Client: The target is bacterial glycerol dehydrogenase, and the site is a mostly helical surface with adjoining loops.

Target sequence: MDTAVIAEAPTRFLVAGMGDALATWFEARSCGATQSENACGGLGTLTGLNLARLCYDTLLEYGVAALVSCKANAVTPALEHVIEANILLSGLGFESGGIAAAHSIHNGLTALPGTHNYYHGEKVALGVLASLFMSGKSKALIDEVYSFCESVGLPTTLAGLGLTGVSPDELKKVAARACIEGESIHHEGGDITPQMVSHALLAADGEGRRRKGIAG

Starting minibinder, 66 residues: GPSFSVRSYRIERDDDGRAYIVLTDKDGKEYIFTPEFVEAFRRVLPGLSDEALARLITSMAARILN

Predicted structure:
């Protein structure tokens, strides 16, 4: 039956692309607020920030319809819009707006072998959720981002990234790696510490579990 | 930084002549991007050759795998 590993590549790649693109708005906004350098060594522009917001809005509005279309192997405007968000809007927003916490937390998560079977954008998505708690974002915004991730099948818990029963020491390792000198998380402003990251991950995992009805 | 785990790609055509893309990772696992998925990319970026689309999709996949 499975003599060559033939994956249903478009669906999972589309979803992971959405996870990576999801970070664009939040990271560009953080870099703009702290006047941090973007990927090209310059300060973010109004255009870059607006493209990052458009990316976010496009994912929320069309992400589910694009996923349904992709699963049906059908070309629709929603699929086209999300492909545009994933490759054009996130790319321009990323290069002009910069990166911050979500990508550094992704880098931290890669330190644990349990995440090796999960895509970049799947890990970035959890990084976004953690960043919402680290920055004290509103209930409305937190609910909005979690609802989106759940609707398209992006991970919202540590277990969703293969980290069932993560130990305190493992979490410290993730947090330390996310915060090494030069990491983009330091664009978030203030003195970012590993403890802030580990607490943000615990809170994000807890909210994800609560929304799924999963006891700890 | 990102590491590239995609070993190779090839462009194939179905019975109707439509292009689809097969990526092979370092472990030999194949990922098929259907003609419909490739067409969706073409509609977003009109005027790209099949080779340019394959390189774009491969670059996106490499980012996602890493």
């Amino acid at each position: 039956m499975d003599t060559a590993v033939i994956a249903e590549a478009p669906t999972r790649f589309l979803v992971a692309g959405m996870g990576d693109a999801l970070a664009t708005w939040f990271e560009a906004r953080s870099c703009g607020a702290t006047q941090s350098e973007n990927a090209c060594g310059g300060l973010g522009t109004l255009t870059g920030l607006n493209l990052a917001r458009l990316c976010y809005d496009t994912l929320l509005e069309y992400g589910v319809a694009a996923l349904v279309s992709c699963k049906a192997n059908a070309v629709t405007p929603a699929l086209e819009h999300v492909i545009e968000a994933n490759i054009l809007l996130s790319g321009l927003g990323f290069e002009s707006g910069g990166i911050a916490a979500a990508h550094s937390i992704h880098n931290g998560l890669t330190a644990l072998p349990g995440t090796h079977n999960y895509y970049h954008g799947e890990k970035v998505a959890l990084g976004v959720l953690a960043s919402l708690f680290m920055s004290g974002k509103s209930k409305a915004l937190i609910d909005e981002v979690y609802s989106f991730c759940e609707s398209v099948g992006l991970p919202t818990t540590l277990a969703g990234l293969g980290l069932t029963g993560v130990s305190p020491d493992e979490l410290k390792k993730v947090a330390a790696r996310a915060c090494i000198e030069g990491e983009s998380i330091h664009h978030e402003g203030g003195d970012i510490t590993p403890q802030m990251v580990s607490h943000a991950l615990l809170a994000a995992d807890g909210e994800g579990r609560r929304r799924k009805g999963i006891a700890g | 930084g990102p590491s590239f785990s995609v070993r190779s790609y090839r462009i194939e055509r179905d019975d109707d002549g439509r292009a689809y893309i097969v990526l092979t990772d370092k472990d030999g696992k194949e990922y098929i991007f259907t003609p419909e998925f490739v067409e969706a990319f073409r509609r977003v970026l009109p005027g790209l050759s099949d080779e340019a689309l394959a390189r774009l999709i491969t670059s996106m996949a490499a980012r996602i795998l890493n």

How do they meet?

Consultant: The binder's two helices cover a hydrophobic patch around target F13, I83 and I87, while its third strand runs beside target V5 to A9. All structures and effects here are computed predictions, with no confirmation by experiment.

Client: What about I to E at position 32 with R to H at position 63?

Consultant: Binder I32 rests against target I6, and binder R63 forms a salt bridge with target D20. The pair is predicted to be strongly deleterious. No reliable pose emerges; losing either contact could be responsible.

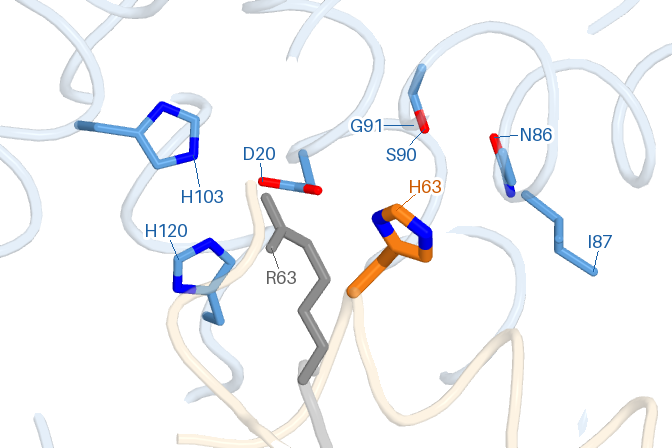
R to H at position 63 near target D20 and H120, with the old side chain gray, the new one orange and target residues blue. The close-ups each come from a single predicted structure, whose polar contacts are dashed; the text counts only contacts that most of the models share.

Client: And A to S at position 40?

Consultant: Binder A40, in the first helix, touches target L79. Serine is predicted to be strongly deleterious, leaving the binder's placement uncertain. A hydroxyl probably suits this nonpolar spot poorly.

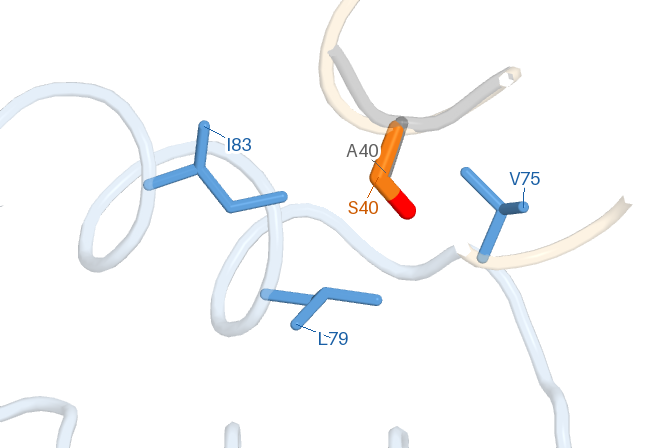
A to S at position 40, overlaid on the baseline pose beside target V75, L79 and I83.

Client: What of M to L at position 60 with L to M at position 65?

Consultant: In the binder's second helix, M60 meets target I87, and L65 meets target F13 and Y119. This variant is predicted to be beneficial and becomes the baseline. Both positions keep their partners, and L60 also reaches target F13. Fuller packing may help, though neither mutation can be credited alone.

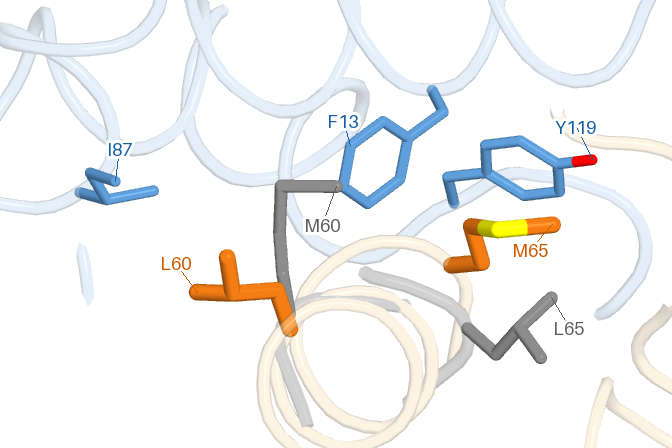
M to L at position 60 and L to M at position 65, with target F13, I87 and Y119.

Client: How about N to S at position 66?

Consultant: The binder's terminal N66 only grazes target Y118, Y119, H120 and K123. The mutation is predicted to be beneficial and joins the baseline. S66 makes a backbone-to-backbone hydrogen bond with target H120, perhaps because a smaller side chain lets the tail settle closer.

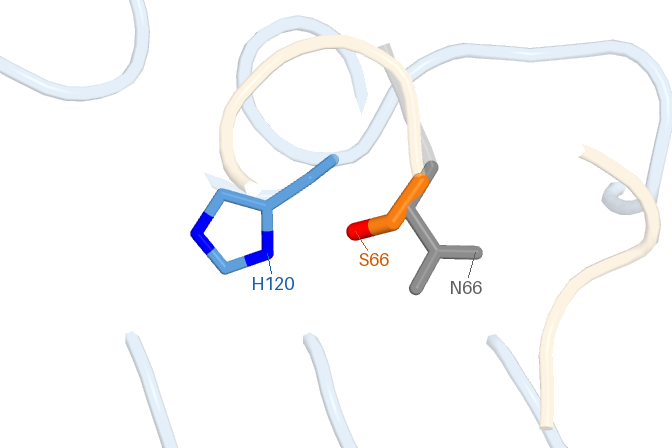
N to S at position 66, with target H120.

Client: And G to K at position 28?

Consultant: Binder G28, in the third strand, brushes target A4. Lysine is predicted to be deleterious. It hardly reaches target D2, and binder E36 loses contact with target V75. The backbone here may need glycine's flexibility.

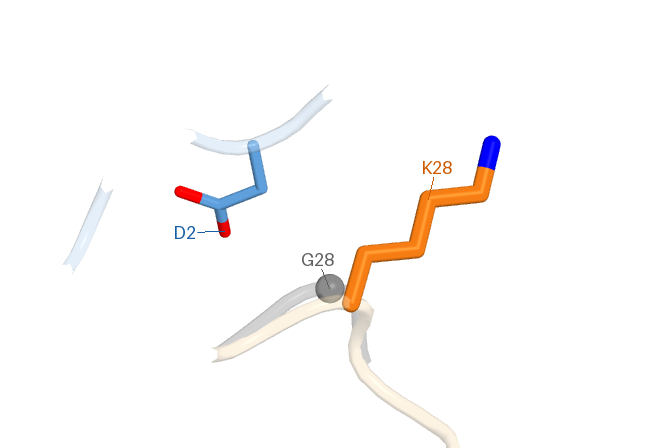
G to K at position 28, with target D2.

Client: What does V to S at position 44 do?

Consultant: Binder V44, in the first helix, nestles against target E80, I83 and E84. The change is predicted to be deleterious. Serine hydrogen-bonds to the backbone of target E80 but packs only against I83, and binder R43 loses its salt bridge to target E80. The new bond apparently cannot repay those losses.

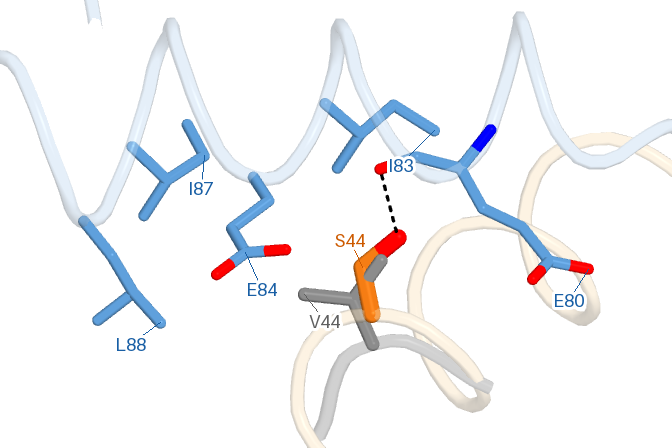
V to S at position 44, with target E80, I83 and E84.

Client: What about G to I at position 28 with A to T at position 61?

Consultant: Binder G28 skims target A4, and binder A61, in the second helix, lies against target F13. Together the mutations are predicted to be strongly deleterious. I28 finds no stable partner, T61 still meets target F13, and binder E39 loses target V75. Added bulk at either position could be the cause.

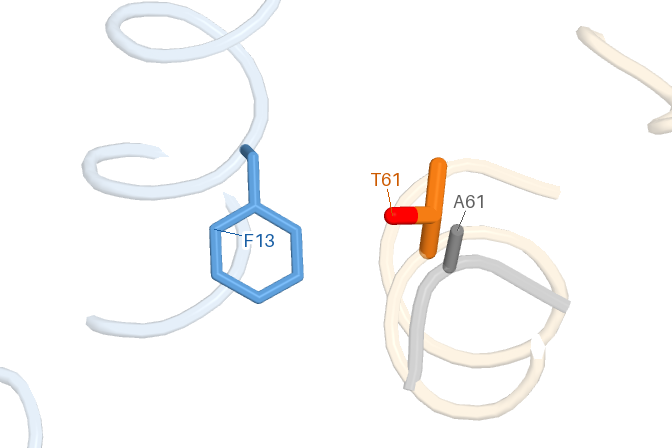
A to T at position 61, with target F13.

Client: And A to M at position 61, by itself?

Consultant: Replacing that alanine against target F13 is predicted to be deleterious. Methionine keeps the contact, but binder M65 loses target F13 and Y119. Binder I64 trades target G17 for Y119, and binder F4 gains target N117 and Y119. The longer side chain seems to displace its neighbors.

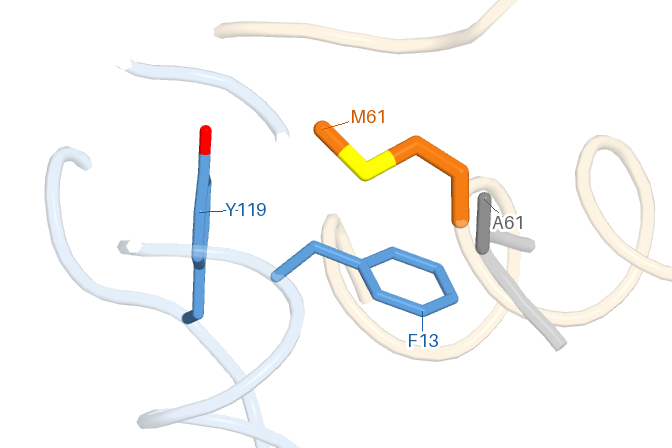
A to M at position 61, with target F13 and Y119.

Client: How does I to K at position 64 fare?

Consultant: Binder I64, in the second helix, contacts target F13, A16 and G17, with a backbone hydrogen bond to H120. Lysine is predicted to be deleterious. It adds a salt bridge to target D20 and a backbone bond to G121, but gives up F13 and A16. That nonpolar packing is probably worth more.

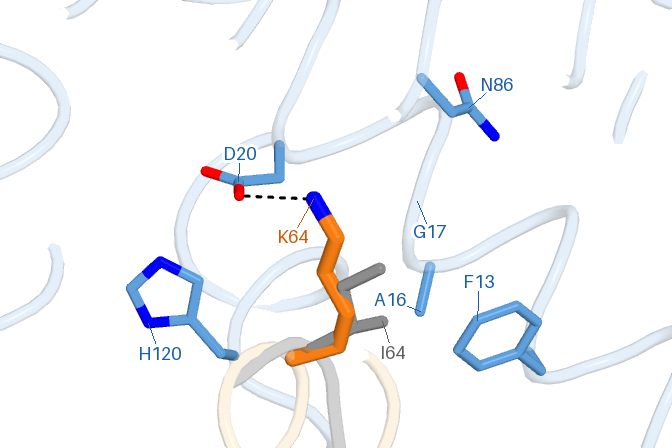
I to K at position 64, with target F13, A16, G17, D20 and H120.

Client: And T to S at position 34 with R to L at position 63?

Consultant: Binder T34, in a loop, touches and hydrogen-bonds to target N73, while binder R63 pairs with target D20. This variant is predicted to be strongly deleterious. S34 keeps only the hydrogen bond, binder E36 loses its own to target N73, and L63 merely grazes target H120. The missing salt bridge is a plausible cause, but is not isolated here.

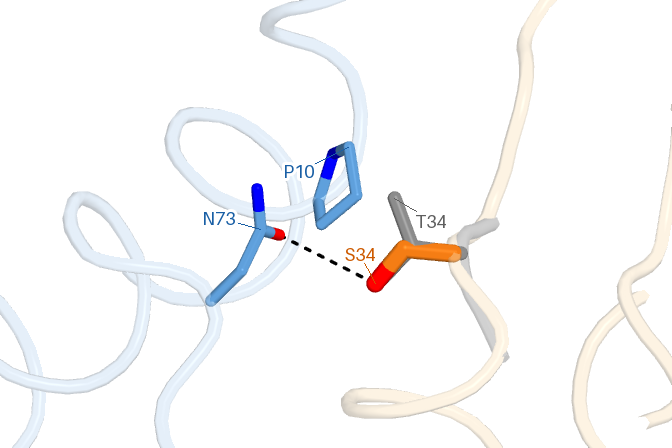
T to S at position 34, with target P10 and N73.

Client: What about G to L at position 28?

Consultant: Although the glycine scarcely meets target A4, leucine is predicted to be strongly deleterious. There is no dependable pose, so contacts cannot explain it. Every replacement here accompanies a setback, consistent with a backbone shape that favors glycine.

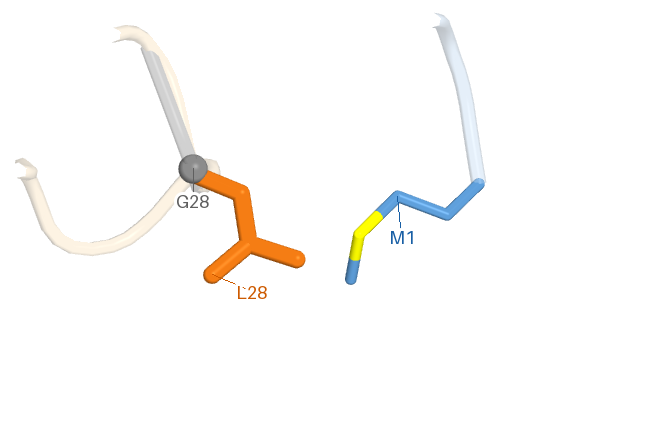
G to L at position 28, overlaid on the baseline pose near target M1.

Client: And R to P at position 63?

Consultant: This replaces the second-helix arginine paired with target D20, and is predicted to be strongly deleterious. Proline only brushes target H120, and binder L45 loses target I87. Losing the positive charge probably matters, as it may with histidine and leucine, and proline could also distort the helix.

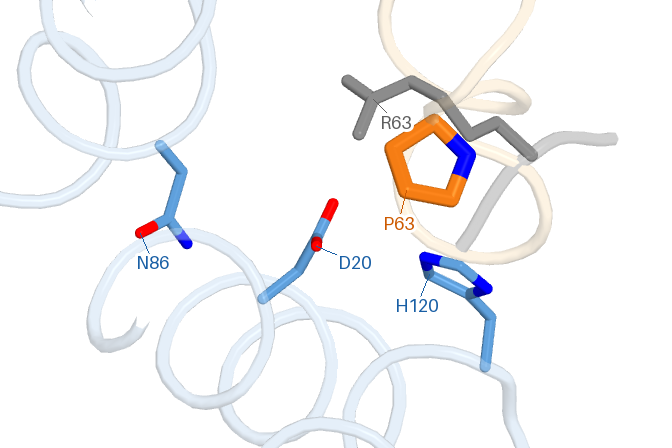
R to P at position 63, with target D20, N86 and H120.

Client: What happens with L to Q at position 60?

Consultant: Binder L60 sits against target F13 and I87. Glutamine is predicted to be beneficial and enters the baseline. It keeps both partners, while binder L45 loses target I87, so the contacts do not explain the gain. The position may be exposed enough to suit a polar tip.

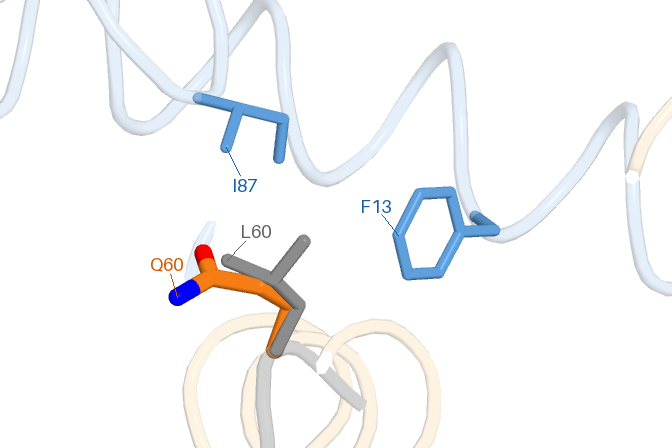
L to Q at position 60, with target F13 and I87.

Client: And Y to R at position 31?

Consultant: In this baseline, Y31 on the binder's third strand lies against target I6 and A9. Arginine is predicted to be deleterious. It loses both and just skims target Y119, suggesting that a flexible, charged chain cannot replace the ring on this nonpolar surface.

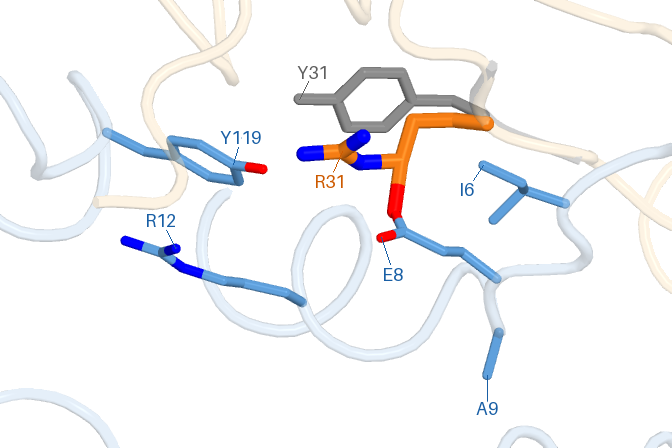
Y to R at position 31, with target I6, A9 and Y119.

Client: What of I to F at position 32 with V to R at position 44?

Consultant: Binder I32 now touches target V5 and shares a backbone hydrogen bond with target I6; binder V44 meets target E80, I83 and E84. The combination is predicted to be strongly deleterious. F32 loses the backbone bond, while R44 gains a salt bridge to target E84 but loses I83. Either larger residue might spoil the fit.

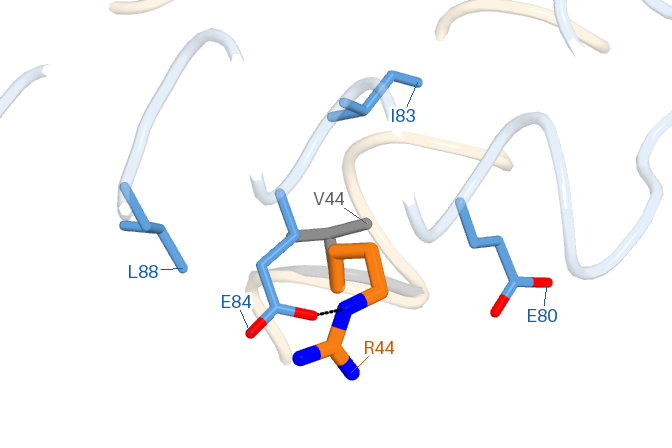
V to R at position 44, with target E80, I83 and E84.

Client: And F to L at position 41?

Consultant: Binder F41, in the first helix, spans target F13, I83 and I87. Leucine is predicted to be deleterious. It makes only faint contact with target I83 and I87, probably because it is too small to fill the ring's space.

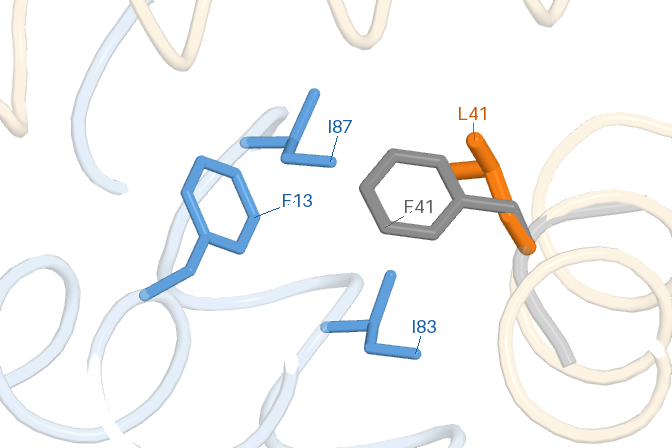
F to L at position 41, with target F13, I83 and I87.

Client: Which design comes out best?

Consultant: The one carrying M to Q at position 60, L to M at position 65 and N to S at position 66. Together these are predicted to be strongly beneficial relative to the start, with a confidently modelled interface.

Final sequence: GPSFSVRSYRIERDDDGRAYIVLTDKDGKEYIFTPEFVEAFRRVLPGLSDEALARLITSQAARIMS

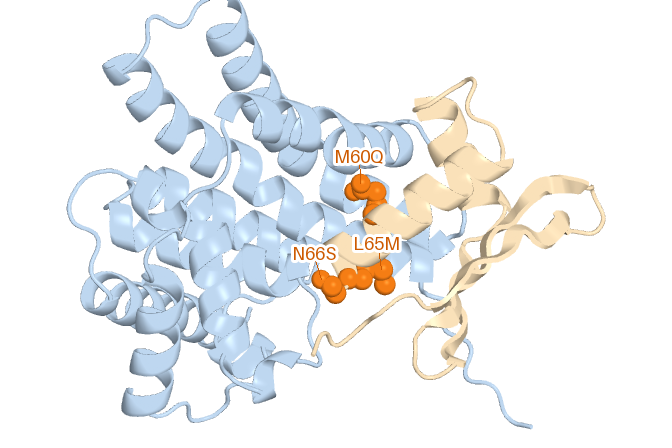
The final complex, with the target pale blue, the binder pale orange and side chains that differ from the start as orange spheres.

Client: So what does this target want from a binder?

Consultant: The predictions favor well-fitted nonpolar side chains: binder F41 across target F13, I83 and I87, binder V44 on target I83, binder I64 on target F13 and A16, and binder Y31 on target I6 and A9. Around these, they favor binder R63 opposite target D20, and backbone hydrogen bonds from binder I32 and S66 to target I6 and H120, respectively. Glutamine suits binder position 60, and methionine fits at 65, though its separate effect is unknown.

They also favor keeping binder G28, A40 and A61, avoiding bulk at 28 and 61 and polarity at 40. Trading packing at 44 or 64 for a new hydrogen bond or salt bridge is predicted to cost more than it gains.